User: The target is a bacterial nucleotidyl transferase of the AbiEii/AbiGii toxin family: MDRRQIDRFFKILGAEFNKEAEIILTGAAAGHIMGSKRPSMDIDFAIKLKKAGKPGWEELESAIRKAIAETGIQVNYAEDIDKWGMITLLDYENNTKFYKKYGNLTLRVLSPAFWSIGKVTRFLDPDIKDMIQVFRKTKLSPIKLAKVWGRALRESPRSMVLTRFRRQVESFFDSYGKRIWGSSFNSTKAIRQFHKSADIEK
The starting design is a 71-residue minibinder: SSDERAFESVAEELLEAARSPDPREALQKVARKFKALSPNLSPPLRSRIFYLITFYFRGLGRDFRFRGFRR

Modelled complex:
């Protein structure tokens, strides 16, 4: 699925759903918009209704089913995507960039740093490739990234997933940082900032 | 809560499955276990676990589908 198919889905959804909503794209579709070359397989998003109770949510879900049926594009959505993983996306709603508007739908994309939290958690070869491409394209500061990843570690409940996340962050900076940020990149400095932001350098 | 403990358990199983010697087979086992348990889970928990399983399958370049599964 390319950008045109992503846009087609939301164009149809915007025509089917006539209430104000904010959409925050994440996952592979957001990565593709931000510069990953890998095609997405479905669309992942948070959706926030401005003036909706239970009837508004039911109307939204009906419109989503129609957009799925018309496009053949599968989606995963929730009102709050912070609940989708063990590593928190605390304050993710304030860390987005405007993408497009379709009717009353305002589409935003999760920032590269917040978007990457799920990728670091899974840390498979396609995730690493996606992160390298997006971080190079968006020119995300490694220190800003270290702060976001550190805060996410600090604010998440303790688990084996959390322990692995820490090790995967450290490995990512050591193994891939110079590929992204050039020969001047200092992985020790980035890891130190990550530890400081995670409150684990005491 | 019991819901958070259940979610943690599935998340840990998925993490281990994805890094096992045969990750496709291991993820399929987790998915079959979840499908069997799904009717007994609260709707919010079921939705969270469904997304997480889908997330891990897509990491292997596969689209996850449960025949008969409902969101």
């Amino acid at each position: 699925m390319d950008r045109r198919q992503i846009d087609r889905f939301f164009k149809i959804l915007g025509a089917e759903f006539n209430k104000e909503a904010e959409i925050i794209l994440t996952g592979a579709a957001a990565g593709h918009i931000m510069g990953s070359k890998r095609p997405s397989m479905d669309i992942d998003f948070a959706i926030k209704l401005k003036k909706a109770g239970k009837p508004g949510w039911e109307e939204l879900e009906s419109a989503i089913r129609k957009a799925i049926a018309e496009t053949g594009i599968q989606v995963n959505y929730a009102e709050d995507i912070d609940k989708w993983g063990m590593i928190t996306l605390l304050d993710y709603e304030n860390n987005t960039k405007f993408y497009k508007k379709y009717g009353n739908l305002t589409l935003r994309v999760l920032s590269p740093a917040f978007w990457s939290i799920g990728k670091v958690t899974r840390f498979l070869d396609p995730d690493i490739k996606d992160m390298i491409q997006v971080f190079r394209k968006t020119k995300l500061s490694p220190i800003k990234l270290a702060k976001v990843w550190g805060r996410a570690l600090r604010e998440s409940p303790r688990s084996m997933v959390l322990t692995r996340f820490r090790r995967q962050v450290e490995s990512f900076f050591d193994s891939y940082g110079k590929r992204i940020w050039g020969s001047s990149f200092n992985s020790t400095k980035a890891i130190r900032q990550f530890h400081k932001s995670a409150d684990i350098e005491k | 809560s019991s819901d958070e403990r259940a979610f943690e358990s599935v998340a840990e199983e998925l993490l281990e499955a994805a890094r096992s010697p045969d990750p496709r087979e291991a993820l399929q086992k987790v998915a079959r276990k979840f499908k069997a348990l799904s009717p007994n889970l609260s709707p919010p928990l079921r939705s969270r676990i469904f997304y997480l399983i889908t997330f891990y399958f897509r990491g292997l370049g596969r689209d996850f589908r449960f025949r008969g599964f409902r969101r």
Where do the two meet?

Reply: The binder's first helix lies against target G85, M86, M160, V161 and R164. Its third helix meets target K83, W84, N76, G118 and R122, and pairs binder R58 with the target's acidic D42 and D44. Its tail reaches the target around M41 and Q74. All structures and binding effects here are computed, not measured.

User: Would you expect R71Q to help this binder engage the target?

Reply: No, it is predicted to hinder engagement. R71, the binder's last residue, hydrogen-bonds to target N76 and the backbone of V75. Glutamine keeps no stable contact, perhaps because it is shorter and uncharged. The starting design remains the running best.

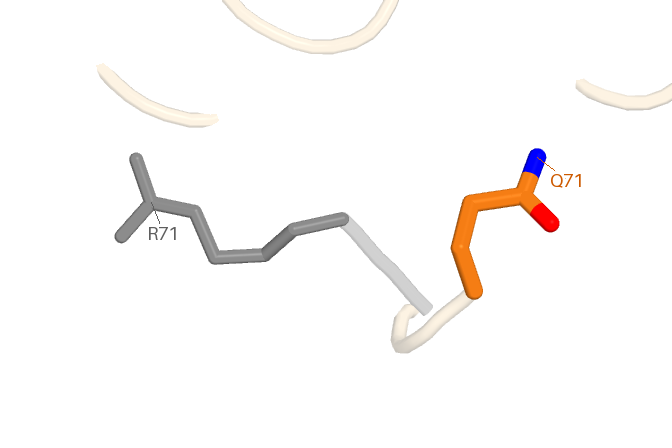
R71Q, with the old binder laid onto the new pose and no target residue near enough to draw; close-ups show old side chains in gray, new ones in orange and target residues in blue. Each close-up shows one of several predicted models, with close polar atoms joined by dashes; the text goes by what most predictions agree on, which may be fewer bonds.

User: Can E12M be regarded as beneficial?

Reply: Yes, it is predicted to be beneficial. In the binder's first helix, E12 rests against target M160, whereas methionine touches both M160 and V161. A flexible, nonpolar side chain plausibly suits this greasy patch better than a charged one. Binder R19 loses its hydrogen bond to the target's R122 backbone, and binder D63 leaves target M41, but E12M becomes the running best.

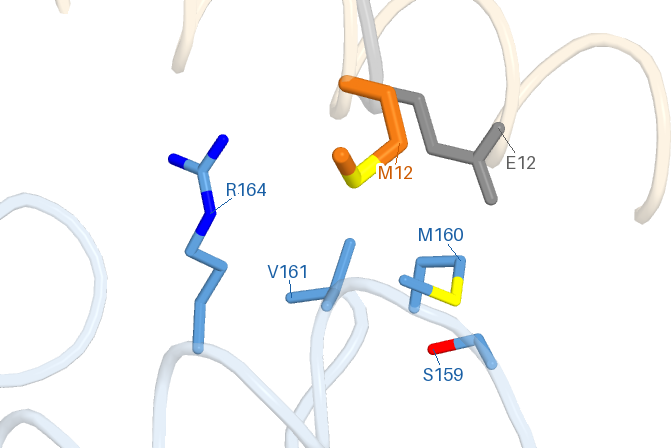
E12M beside target S159, M160, V161 and R164.

User: After E8Q+L52Q, how well does this binder bind?

Reply: Probably far less well than the running best. Binder E8, in the first helix, lies against target M86 and S159 and hydrogen-bonds to the M160 backbone. Q8 loses that bond and only grazes M86 and S159. In the third helix, Q52 gains a hydrogen bond to the backbone of target W84, which L52 hardly reaches. Binder A11 also gains target M86, while binder A18 loses target L124. The weakened contacts at position 8 may be the cost, but the changes come together, and both are dropped.

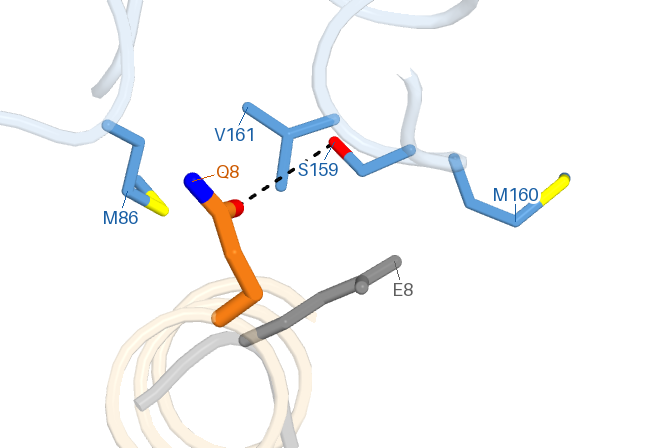
E8Q with target M86, S159, M160 and V161.

User: Up, down, or flat: binding after Y51N?

Reply: Sharply down, by prediction. Y51, in the binder's third helix, sets its ring against target N76 and W84. With asparagine, no reliable bound arrangement emerges. A small amide probably cannot replace the whole tyrosine side chain, so Y51 stays.

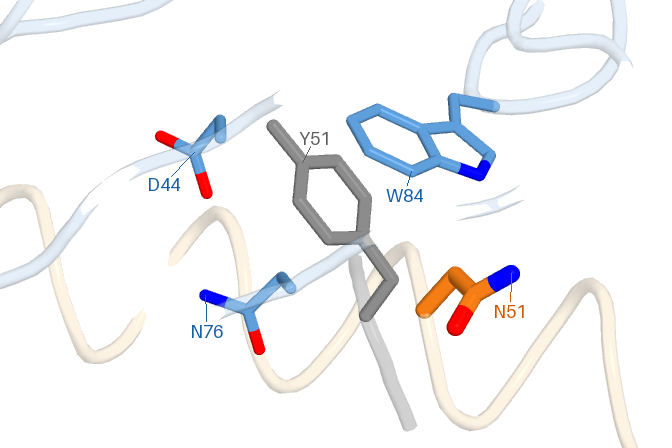
Y51N near target D44, N76 and W84.

User: Would you expect L60V to help?

Reply: No, predicted engagement seems unaffected. Position 60 ends the binder's third helix, and leucine and valine both merely brush target L124. Shortening such a peripheral side chain apparently costs little. The running best keeps L60.

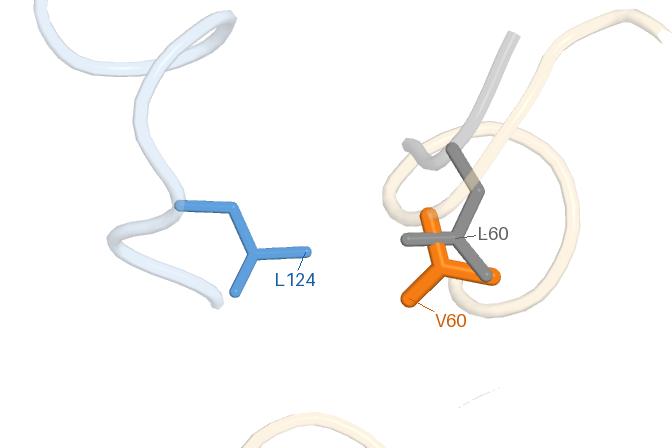
L60V next to target L124.

User: Can F7L be regarded as beneficial for engagement?

Reply: No, it is predicted to be highly detrimental. F7, early in the binder's first helix, covers target G85 and M86, while leucine reaches only M86. Binder E8 also loses target M86, and binder L15 loses target V161. Glycine leaves the backbone exposed, and a flat ring may cover it better than a branched side chain can. F7 stays.

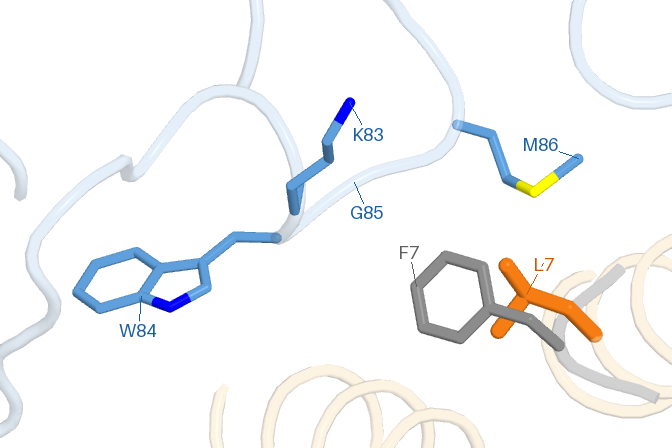
F7L against target K83, W84, G85 and M86.

User: How well does the binder bind after Y51F?

Reply: Probably much less well. Phenylalanine still lies against target N76 and W84, just as tyrosine does, so the contacts don't explain the drop. Since both asparagine and phenylalanine fare badly, the position seems to need the hydroxyl presented on a ring. The running best keeps tyrosine.

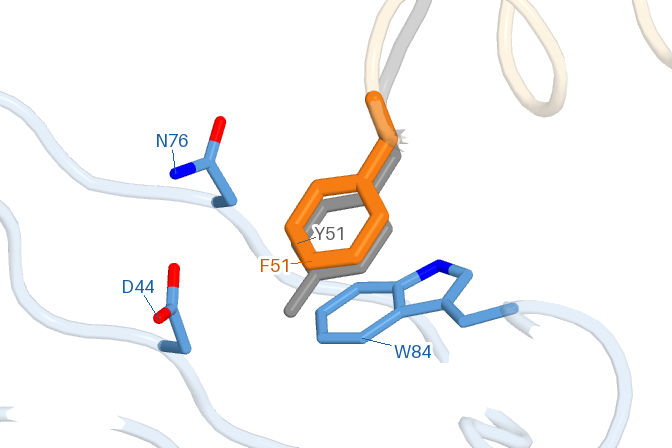
Y51F with target D44, N76 and W84.

User: Up, down, or flat after L60I+G61R?

Reply: Down, in the prediction. Binder I60 skims target L124 as leucine does. In the following loop, R61 settles against target M41, which G61 scarcely touches, so the added contact doesn't account for the decline. The loop may need glycine's flexibility, but this round cannot separate the changes. Neither is kept.

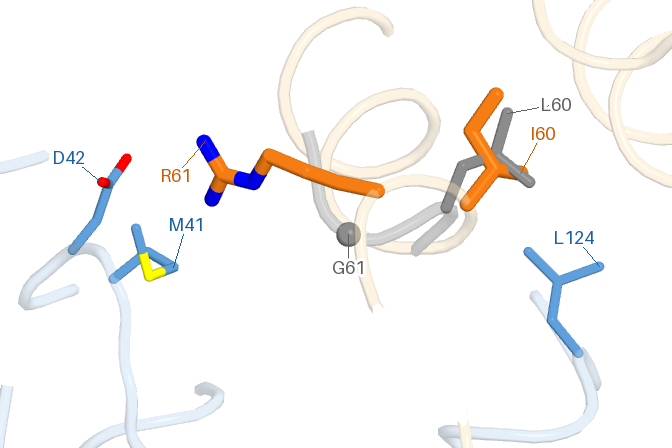
L60I+G61R near target M41, D42 and L124.

User: Would you expect G59K+R71L to help engagement?

Reply: No, it should hinder engagement severely, and the modelled complex becomes uncertain. Binder G59, in the third helix, sits in faint contact with target R122, L124 and P126. Lysine could crowd that space and bring a positive charge near R122. Binder R71 has no lasting target contact in the running best, which makes G59K the likelier cause, though it is not isolated. Both changes are discarded.

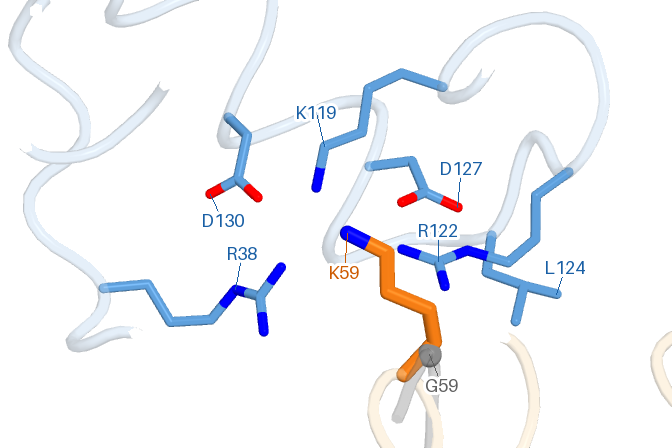
G59K laid onto the earlier design's pose, among target R38, K119, R122, L124, D127 and D130.

User: Can R19H+L41R be regarded as beneficial?

Reply: Yes, the predictions favor it. Binder R19, in the first helix, only grazes target F123. Histidine hydrogen-bonds to the target's R122 backbone and nestles against F123 and L124. A compact, mostly neutral ring may suit a spot that offers both a backbone partner and nonpolar surface. Binder position 41, in a loop, makes no steady contact either way, though L41R could contribute indirectly.

Elsewhere, binder A11 gains target M86, binder L15 shifts from target V161 to R164, and binder E16 loses its salt bridge with R164. Both changes join E12M in the running best.

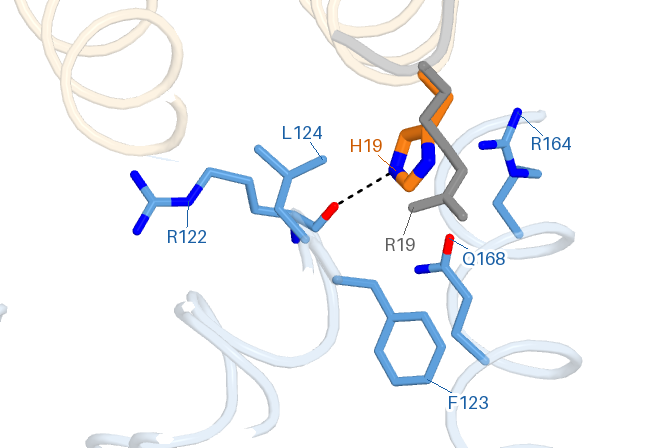
R19H with target R122, F123, L124, R164 and Q168.

User: After A18L+H19E+L52W, how well does it bind?

Reply: Probably far less well, with no dependable placement on the target. In the running best, binder A18 sits against target L124, binder H19 holds the R122 to L124 stretch, and binder L52 lightly touches target W84. Leucine and tryptophan add bulk that may not fit, while glutamate swaps a ring for a negative charge beside nonpolar residues. Any of these could be responsible, and none is carried forward.

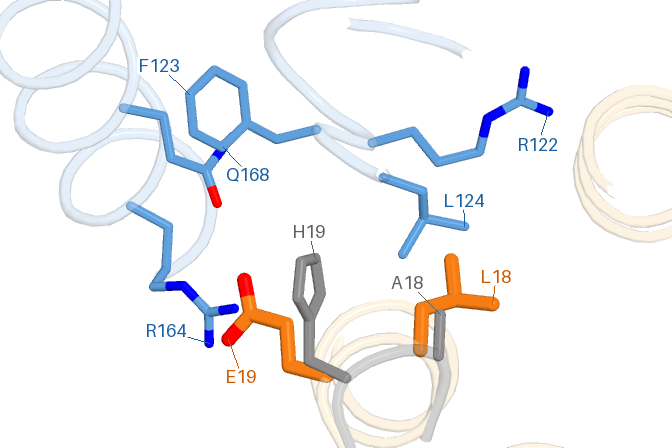
A18L+H19E laid onto the earlier design's pose, near target R122, F123, L124, R164 and Q168.

User: Up, down, or flat: binding after L15H?

Reply: Flat, as modelled. L15, in the binder's first helix, leans on target R164. Histidine keeps that contact, adds target R122 and hydrogen-bonds to R164 and Q168. Binder E8 regains its bond to the target's M160 backbone, while binder A11 loses target M86. The new bonds may only repay the cost of taking polar groups out of water. The running best keeps L15.

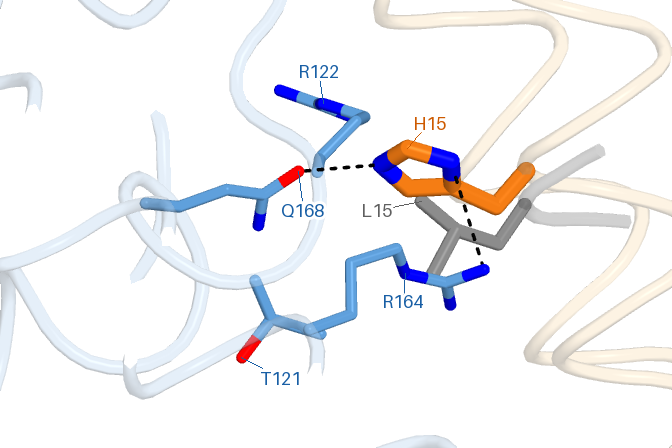
L15H among target T121, R122, R164 and Q168.

User: Would you expect E8A to help this binder?

Reply: No, it is predicted to hinder engagement greatly. Binder E8 rests on target M86 and S159, and with alanine the binder finds no convincing position. A methyl group is probably too short to span those residues. This isolated change shows that position 8 matters to the prediction, and E8 stays.

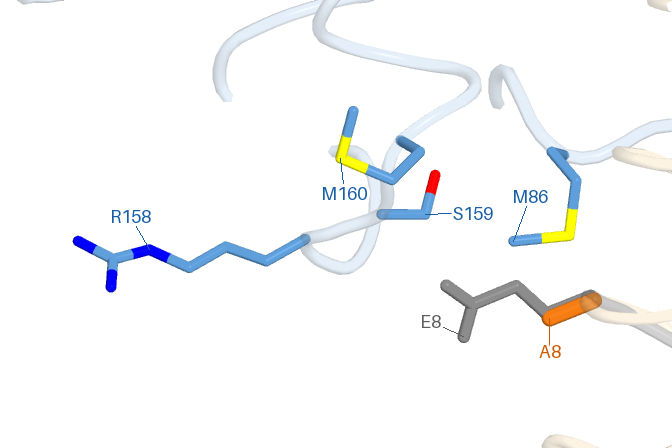
E8A laid onto the earlier design's pose, with target M86, R158, S159 and M160.

User: Can L15H+E25A+L60V be regarded as beneficial?

Reply: Yes, it is computed to be beneficial. Where binder L15 touches only target R164, H15 again meets R122 and R164 and hydrogen-bonds to R164 and Q168, now adding a bond to the T121 backbone. Position 25, in the binder's second helix, has no stable target contact before or after, and binder V60 still just brushes target L124. Binder E8 recovers its bond to the target's M160 backbone, binder R65 gains target Q74, and binder A11 loses target M86.

L15H and L60V each look neutral alone, and E25A has no round of its own. Alanine might steady its helix, but the gain can only be assigned to the combination. All three enter the running best.

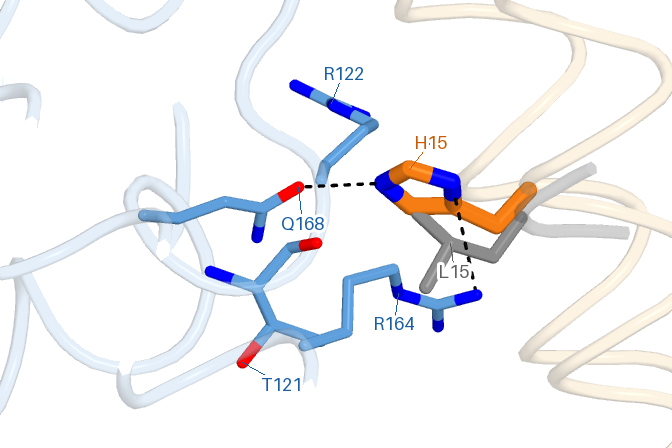
L15H, from the combined change, with target T121, R122, R164 and Q168.

User: After E8R, how well does this binder bind?

Reply: Probably less well than before. Binder R8 still lies against target M86 and S159, but lacks glutamate's hydrogen bond to the M160 backbone. Its length may explain why the loss is milder than with alanine, while its side chain cannot accept a hydrogen bond as a carboxylate can. E8 is retained.

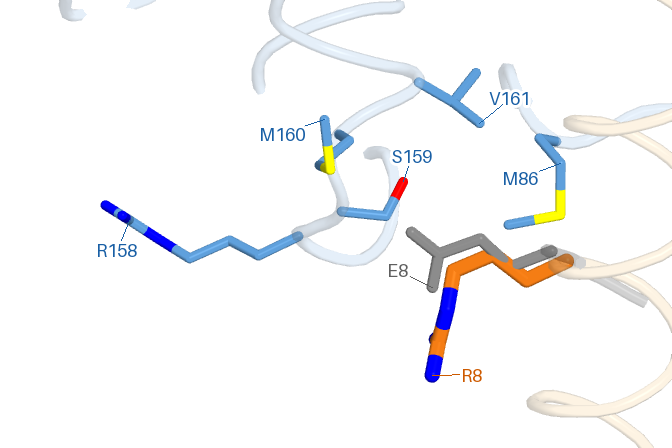
E8R beside target M86, R158, S159, M160 and V161.

User: Which design is best overall?

Reply: The one carrying E12M+L15H+R19H+E25A+L41R+L60V, which has a confidently modelled interface and is predicted to bind far better than the start: SSDERAFESVAMELHEAAHSPDPRAALQKVARKFKALSPNRSPPLRSRIFYLITFYFRGVGRDFRFRGFRR

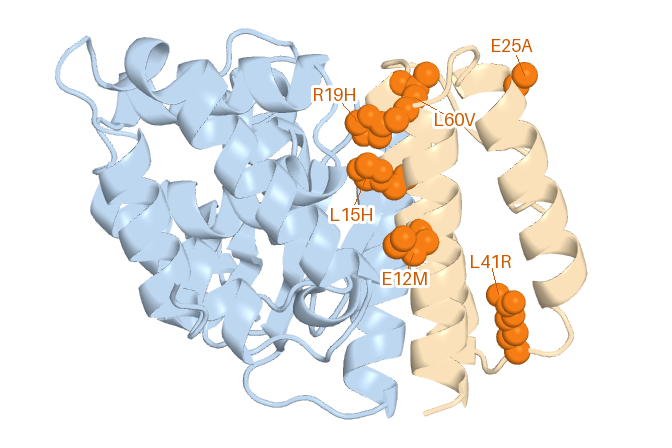
The whole final complex, with the target in pale blue, the binder in pale orange and side chains that differ from the start as orange spheres.

User: What does this target want from a binder?

Reply: In the binder's first helix, the predictions favor an aromatic F7 over target G85 and M86, an acidic E8 reaching the M160 backbone, and a nonpolar M12 against M160 and V161. Histidines at binder 15 and 19 hydrogen-bond around target T121, R122, R164 and Q168, though both improve the design only alongside other changes.

In the third helix, they favor tyrosine at 51 against target N76 and W84. Binder R48 meets target K83, binder F55 and Y56 meet target R122, and binder R58 pairs with target D42 and D44, but no round varies these. Binder position 60 tolerates leucine or valine.

The predictions disfavor leucine at binder 7, shortening or reversing the charge at 8, and even removing the hydroxyl at 51. More tentatively, since those changes come in groups, they argue against bulk at binder A18, L52, G59 and G61, and against an acid at 19.